Client: The target is a putative bacterial nuclease of the restriction endonuclease-like (RecB) superfamily: MTTLIPAPDGSYVSLLAELKERIRAARLKAAVAVNQELITLYWSIGRDILARQAAEGWGARVIDRLAADLGRDFPEMTGLSPRNLKYIRAFAEAFPNEEIVQQLVAHLPWGHNVKLIEMLKDSEERLWYAR

The starting binder is an antibody Fv: VH: EVQLVQSGAEVKKPGSSVKVSCKASGGDFLEAWISWVRQAPGQGLEWMGAIFPFFDKANYAQKFQGRVTITADESTSTAYMELSSLRSEDTAVYYCARSEDPETRLEYWGQGTLVTVSS VL: NFMLTQPHSVSESPGKTVTISCTRSSGKIKYFYIQWYQQRPGSAPTTVIYEADKRASGVPDRFSGSIDSSSNSASLTISGLKTEDEADYYCQSTESVRTRRIFGGGTKLTVL

A model of the two together, with the target as the first chain:
Amino acid sequence: MTTLIPAPDGSYVSLLAELKERIRAARLKAAVAVNQELITLYWSIGRDILARQAAEGWGARVIDRLAADLGRDFPEMTGLSPRNLKYIRAFAEAFPNEEIVQQLVAHLPWGHNVKLIEMLKDSEERLWYAR
Amino acid sequence: EVQLVQSGAEVKKPGSSVKVSCKASGGDFLEAWISWVRQAPGQGLEWMGAIFPFFDKANYAQKFQGRVTITADESTSTAYMELSSLRSEDTAVYYCARSEDPETRLEYWGQGTLVTVSS
Amino acid sequence: NFMLTQPHSVSESPGKTVTISCTRSSGKIKYFYIQWYQQRPGSAPTTVIYEADKRASGVPDRFSGSIDSSSNSASLTISGLKTEDEADYYCQSTESVRTRRIFGGGTKLTVL
Repeated sequence: MTTLIPAPDGSYVSLLAELKERIRAARLKAAVAVNQELITLYWSIGRDILARQAAEGWGARVIDRLAADLGRDFPEMTGLSPRNLKYIRAFAEAFPNEEIVQQLVAHLPWGHNVKLIEMLKDSEERLWYAR
Repeated sequence: EVQLVQSGAEVKKPGSSVKVSCKASGGDFLEAWISWVRQAPGQGLEWMGAIFPFFDKANYAQKFQGRVTITADESTSTAYMELSSLRSEDTAVYYCARSEDPETRLEYWGQGTLVTVSS
Repeated sequence: NFMLTQPHSVSESPGKTVTISCTRSSGKIKYFYIQWYQQRPGSAPTTVIYEADKRASGVPDRFSGSIDSSSNSASLTISGLKTEDEADYYCQSTESVRTRRIFGGGTKLTVL
């Protein structure tokens, strides 16, 4: 059994505080980066859906089939439901320029990021990112 | 429960504009589409356009492109349809209707707003 | 763009069965949903069939919907006709691009 020594002097307390802040900041930065990648992925899926509907003459029944197939193969991605694919498509239609989407995602206030993700994905993933 | 309440009847002169409101209660205003559908006396239903309020983006039937503007105000949960350059054939009942996505049923309908265009 | 073509009117006796057709002019109907709305005079439309073959809440099971890919058409079938079924009936579908809704011209159902 290992017995921990008492906390040393104020130099140790200062180091511990600095390390805690550094860890917390890095975790927040990683969470933000994951959100931005997921929003970009959903946008790209929406672009592909729009292009295939135009090329193949597909309607909503095909999109609902796509949602079911994706949900079966990626059950951890709850943002691929039929309802959410329609929101993803609406997102891609509203903002067709990828550079504008990158700027939008980079400059969204945290509250707007949470709402956008809520409309595109399950609340469990949203809570993880919100901490 | 979702309810849609529209503004009252209007009488307009040719060449003017009309703006009809549709106040939604119940449900989440940002998570649904609001369509506008009109019906001239003795005629069928005609879809004019829809808006998805979260993105503040509307799409329009080709026939009305350039004359109709559909907007939404999140703070009041109200959608608007404005039709410009009115003609006598624009005399109709104008409905707003809500759907949970852009392809499924228009599940909730407003009571309708009669717009009469008379010279 | 596409059109949905319905007969202008249909009639049938109480207790009998009527079928209202809805033909899509372009695009494979099997890729799209079809809604059917009922409208009585002076009232807003109400949904009777959605997604081609699902009944809306409160709609009797004598209302049914189907798709025929070979004729590129949908059908609304009403069995055991009652006088309260007299109404105008509209089919509705969407485009692939821009998600615009289009209604059929409507069918007046008379129960004689």

How does it sit?

Consultant: Every structure and outcome here is computed, with nothing measured. H: and L: mark the binder's heavy and light chains, each numbered sequentially; unprefixed residues are the target's. Heavy-chain aromatics cover a helical patch around Tyr87 and Ala90, while CDR-H3 acids pair with Lys86 and Arg89. The light chain grips the Gly57–Gly59 loop and its flanking helices.

Client: L:Phe32 rests against Trp58 and Gly59. Is L:Phe32→Tyr predicted to bind better?

Consultant: No, predicted far worse. No reliable pose emerges. Perhaps this snug site cannot accommodate an added hydroxyl.

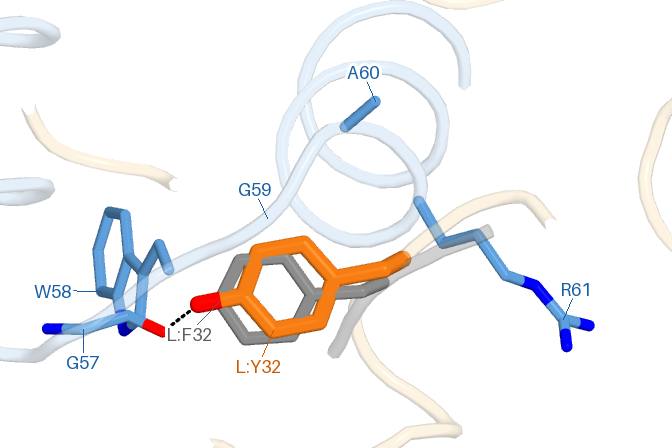
L:Phe32→Tyr beside Trp58 and Gly59, with the old side chain gray, the new orange and target residues blue. These views use one predicted model apiece and draw its polar contacts as dashes; only those that persist from model to model count as bonds in the text.

Client: H:Leu30 grazes Lys115 and Met119; L:Tyr31 contacts Trp58 and Val62 and makes backbone hydrogen bonds with Gly59 through Arg61. Verdict on H:Leu30→Met/L:Tyr31→Trp?

Consultant: Neutral, as modelled, so the start remains the working design. H:Met30 skims Met119. L:Trp31 meets Arg61 and Val62 and keeps backbone bonds to Ala60 and Arg61, suggesting another aromatic can serve.

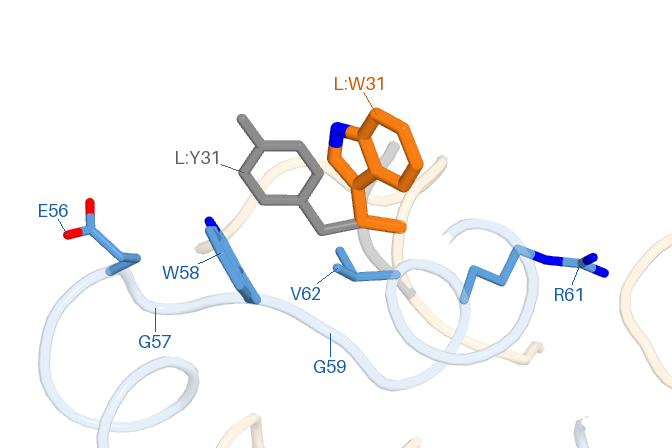
L:Tyr31→Trp near Trp58, Arg61 and Val62.

Client: H:Glu31 pairs with Arg83, and its backbone bonds to Tyr87; H:Trp33 covers Tyr87 and Ala90. Up, down or flat for H:Glu31→Leu/H:Trp33→Tyr?

Consultant: Predicted binding is flat. H:Leu31 reaches Met119, and H:Tyr33 retains only Tyr87. New nonpolar contact may offset the losses.

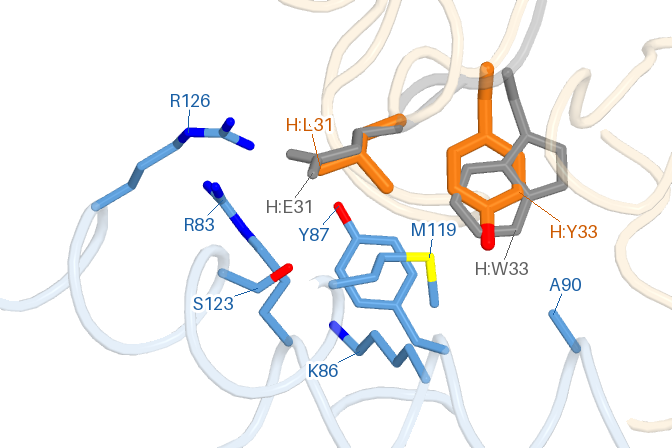
H:Glu31→Leu/H:Trp33→Tyr with Arg83, Tyr87, Ala90 and Met119.

Client: L:Tyr31 and L:Phe32 hold the target loop, where L:Ser96 bonds to the Gly57 and Trp58 backbone. Is the binder improved by L:Tyr31→Gly/L:Phe32→Leu/L:Ser96→Leu?

Consultant: It appears not; predicted binding worsens sharply, with no dependable pose. The loop grip probably fails, though no single edit can be blamed.

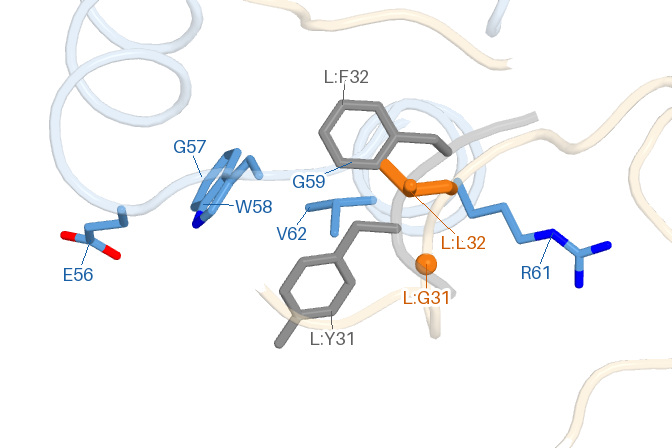
L:Tyr31→Gly/L:Phe32→Leu around Trp58 and Gly59.

Client: H:Lys57 touches Ala94. Is H:Lys57→His predicted to be the better binder?

Consultant: Yes, predicted better, and it becomes the working design. Histidine lies against both Glu93 and Ala94; its compact ring may settle on this helix more readily than flexible lysine.

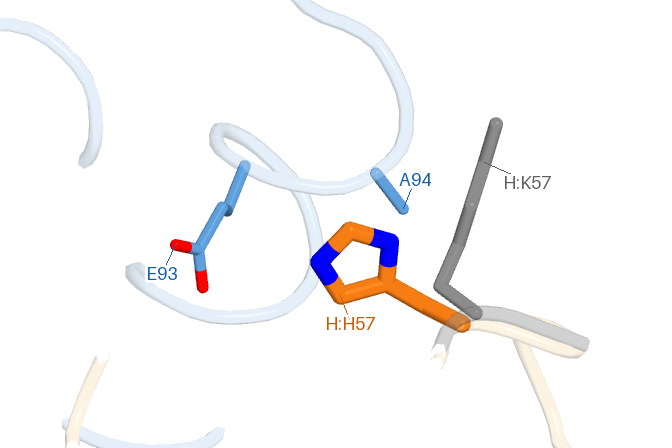
H:Lys57→His by Glu93 and Ala94, with the old binder laid onto the new pose.

Client: H:Pro102 leans on Lys86. Verdict on H:Pro102→Asp?

Consultant: Detrimental, by prediction. Aspartate forms a salt bridge with Arg89, but losing proline's packing and loop rigidity may cost more.

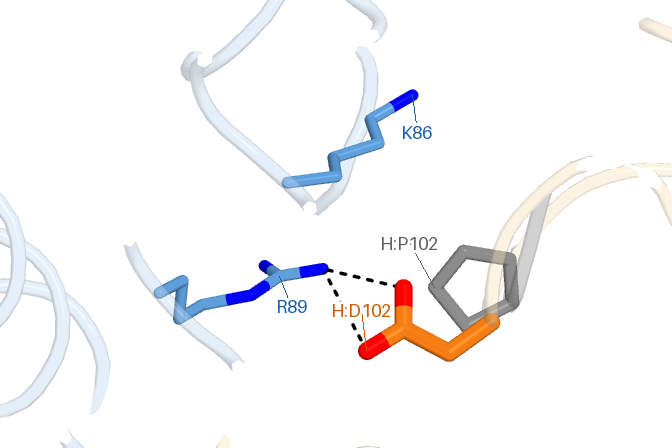
H:Pro102→Asp with Lys86 and Arg89.

Client: L:Val97 contacts Ala54. Does L:Val97→Tyr send binding up, down or nowhere?

Consultant: Down, as computed. Tyrosine still meets Ala54, but L:Ser96 loses its packing against Gln53, so the bulk may displace its neighbour.

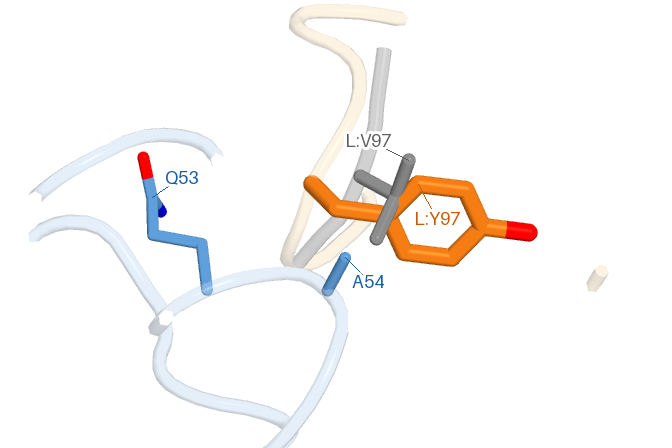
L:Val97→Tyr beside Gln53 and Ala54.

Client: H:Leu30 brushes Met119, and L:Phe32 sits on Trp58 and Gly59. Does H:Leu30→Asn/L:Phe32→Trp improve things?

Consultant: It appears not; modelled binding is far worse, without a trustworthy pose. Crowding at L:32 would fit the tyrosine result, but this variant cannot separate the edits.

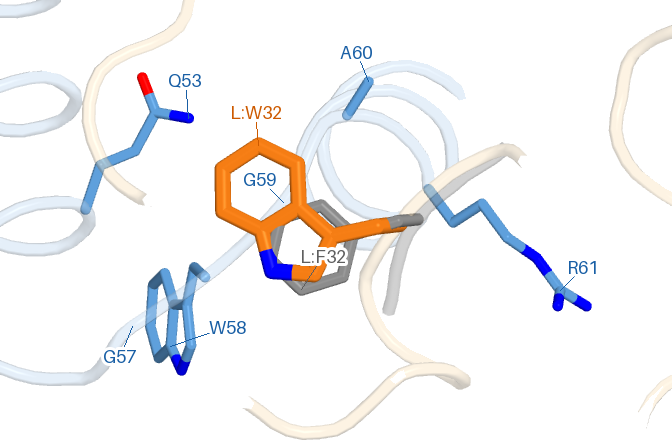
L:Phe32→Trp near Trp58 and Gly59.

Client: L:Lys30 skims Arg61, L:Tyr31 holds the loop, and L:Tyr33 lies along Ala60 and Arg61, hydrogen-bonding to Asp64. Is L:Lys30→Arg/L:Tyr31→Trp/L:Tyr33→Asn predicted to bind better?

Consultant: No, predicted worse. L:Arg30 stays peripheral and L:Trp31 still packs against the loop, but L:Asn33 hardly reaches the target. That shortening is the likeliest cause, since L:Trp31 is tolerated in another variant.

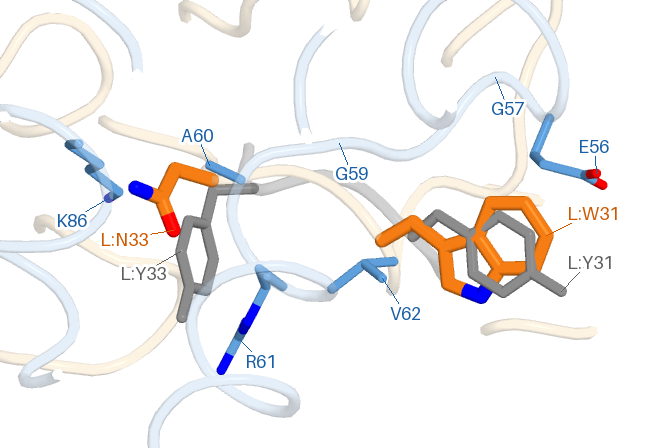
L:Tyr31→Trp/L:Tyr33→Asn with Ala60, Arg61 and Val62.

Client: H:Phe55 nestles among Ala90, Phe91, Ala94, Phe95 and Leu116. Verdict on H:Phe55→Trp?

Consultant: Predicted detrimental. Tryptophan keeps the other partners but loses Ala94, suggesting this hydrophobic patch suits the smaller ring.

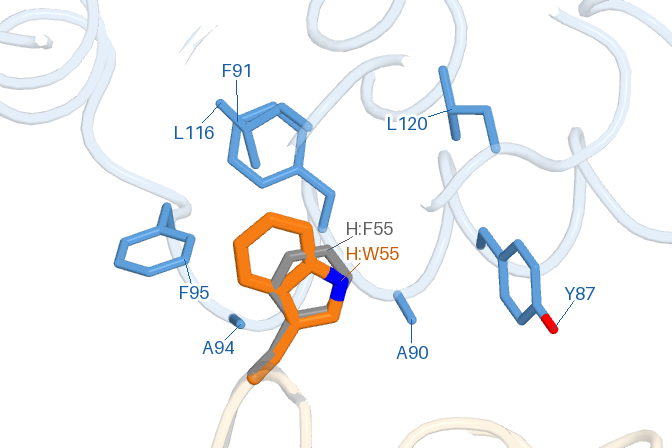
H:Phe55→Trp among Ala90, Phe91, Ala94, Phe95 and Leu116.

Client: L:Tyr31 supplies backbone bonds plus packing against Trp58 and Val62. Up, down or flat for L:Tyr31→Ala?

Consultant: Expected binding goes down. Alanine keeps only the Ala60 backbone bond, and L:Phe32 loses Trp58. A large ring apparently helps position this stretch of backbone.

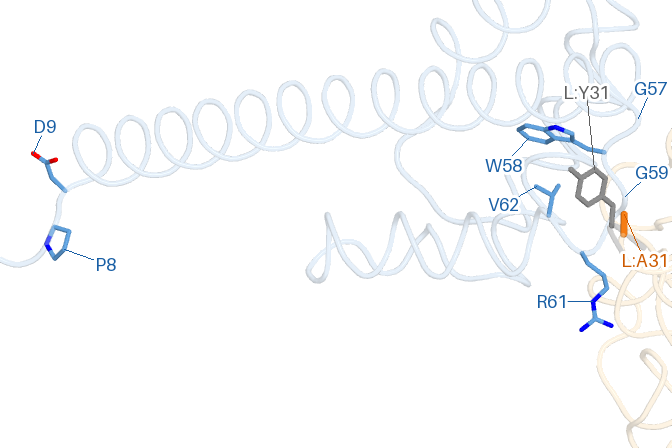
L:Tyr31→Ala near Trp58, Gly59 and Val62.

Client: L:Tyr33 spans Ala60, Arg61 and Asp64. Is the binder improved by L:Tyr33→Leu?

Consultant: It appears not; predicted binding drops steeply, leaving no credible pose. Leucine offers neither a flat ring nor a hydroxyl for Asp64, and both may matter.

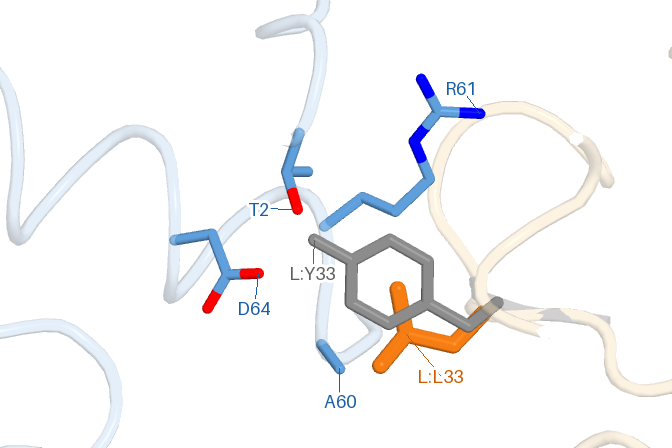
L:Tyr33→Leu by Ala60, Arg61 and Asp64, laid onto the earlier design's pose.

Client: That same tyrosine bonds to Asp64, whereas L:Glu51 has no consistent target partner. Is L:Tyr33→Trp/L:Glu51→Asn predicted to bind better?

Consultant: No, predicted far worse, and its placement is uncertain. An aromatic ring alone may not suffice at L:33, though the other edit could contribute.

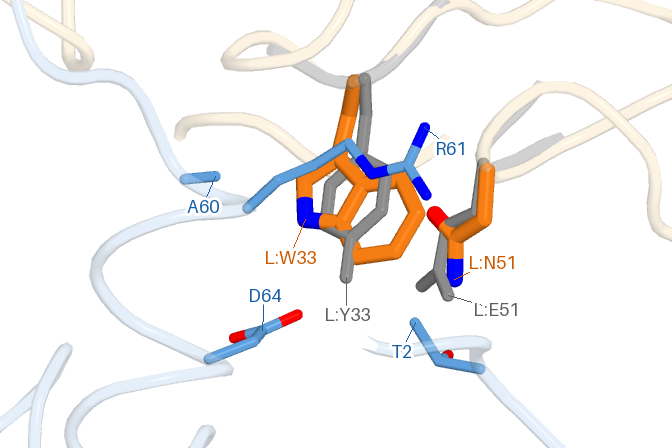
L:Tyr33→Trp/L:Glu51→Asn near Arg61 and Asp64, laid onto the earlier design's pose.

Client: Here H:Glu31's backbone bonds to Arg83 and Tyr87. H:Phe54 covers Lys115, Leu116 and Met119, while H:Glu103 touches Ala60 and pairs with Lys86 and Arg89. Verdict on H:Glu31→Leu/H:Phe54→Leu/H:Glu103→Asp?

Consultant: Predicted beneficial, so all three enter the working design. Both leucines contact Lys115 and Met119, H:Leu30 gains Lys115, and H:Phe55 gains Met119. H:Asp103 keeps Ala60 and Arg89 but loses Lys86. Fuller nonpolar coverage around Met119 may explain it, although credit belongs to the set.

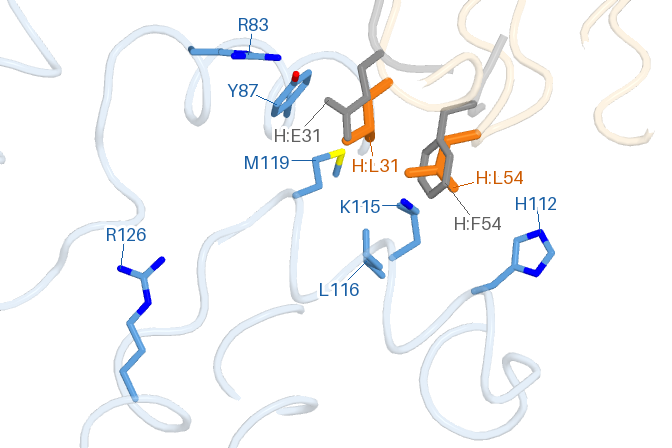
H:Glu31→Leu/H:Phe54→Leu with Tyr87, Lys115 and Met119.

Client: H:Phe52 now touches Tyr87 and Met119; H:Ala58 makes no lasting contact. Up, down or flat for H:Phe52→Leu/H:Ala58→Thr?

Consultant: Flat in the prediction, so neither is kept. H:Leu52 retains Tyr87, and H:Thr58 stays uninvolved. Nearby gains and losses may cancel: H:His57 bonds to Glu93, for example, while H:Trp33 loses Ala90.

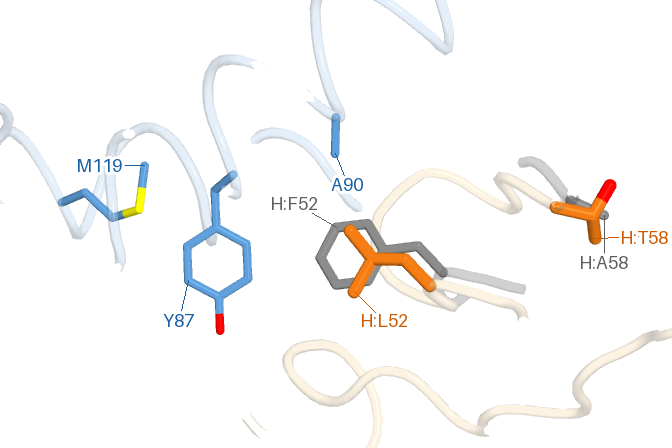
H:Phe52→Leu/H:Ala58→Thr with Tyr87, Ala90 and Met119.

Client: L:Ser96 tucks against Gln53 and Gly57. Does L:Ser96→Val improve the binder?

Consultant: It appears not; computed binding is much worse, with no convincing pose. A branched, nonpolar side chain may fit poorly so near the target backbone.

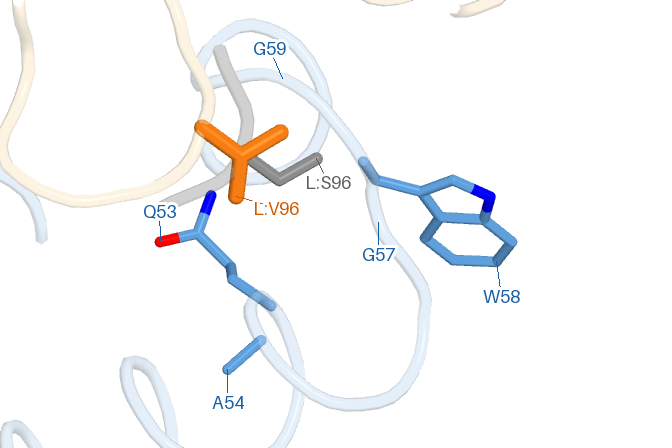
L:Ser96→Val beside Gln53, Gly57 and Trp58.

Client: H:Asp103 contacts Ala60 and pairs with Arg89; L:Lys30 only grazes Arg61. Is H:Asp103→Glu/L:Lys30→Glu predicted to bind better?

Consultant: Yes, predicted better, and both are kept. The longer H:Glu103 again bridges Lys86 and Arg89. L:Glu30 still only brushes Arg61, but reversing its charge may ease repulsion. Their separate contributions are unknown.

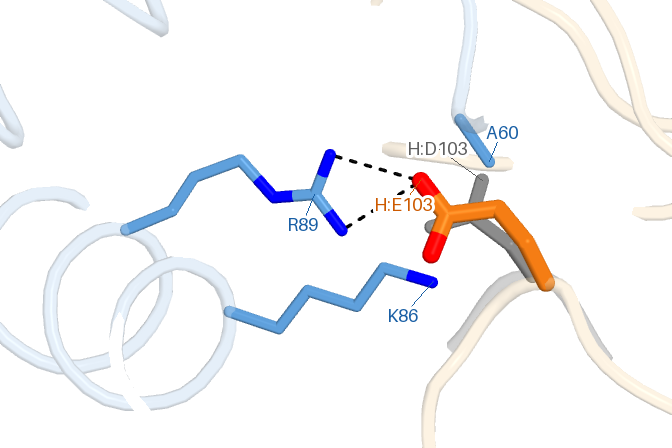
H:Asp103→Glu with Ala60, Lys86 and Arg89.

Client: Which design comes out best overall?

Consultant: That latest working design: VH: EVQLVQSGAEVKKPGSSVKVSCKASGGDFLLAWISWVRQAPGQGLEWMGAIFPLFDHANYAQKFQGRVTITADESTSTAYMELSSLRSEDTAVYYCARSEDPETRLEYWGQGTLVTVSS VL: NFMLTQPHSVSESPGKTVTISCTRSSGKIEYFYIQWYQQRPGSAPTTVIYEADKRASGVPDRFSGSIDSSSNSASLTISGLKTEDEADYYCQSTESVRTRRIFGGGTKLTVL

It differs from the start by H:Glu31→Leu/H:Phe54→Leu/H:Lys57→His/L:Lys30→Glu. It is predicted to bind far better, with moderate confidence in the modelled interface.

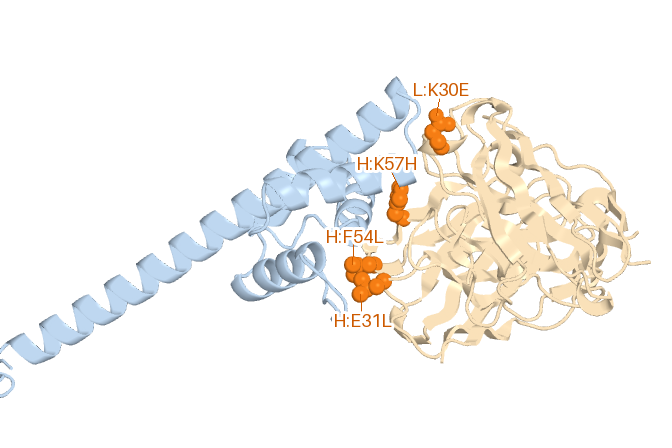
The final complex, with the target pale blue, the binder pale orange and side chains differing from the start as orange spheres.

Client: What does this target want from a binder?

Consultant: The predictions favor a closely fitted light-chain grip around Gly57 through Asp64: a large aromatic at L:31, phenylalanine at L:32, tyrosine at L:33 for Asp64, serine at L:96 and compact valine at L:97.

On the heavy chain, they favor phenylalanine at H:55 in the hydrophobic patch and histidine at H:57 against Glu93 and Ala94. Acids at H:101 and H:103 meet the basic Lys86 and Arg89, with proline preferred between them. Leucines at H:31 and H:54 and glutamate at L:30 have support only in combination, while H:33 and H:52 seem more forgiving.

They disfavor extra bulk at H:55 or L:97, stripping the ring from L:31, and above all replacing L:Phe32, L:Tyr33 or L:Ser96, where even a single edit can undo the predicted pose.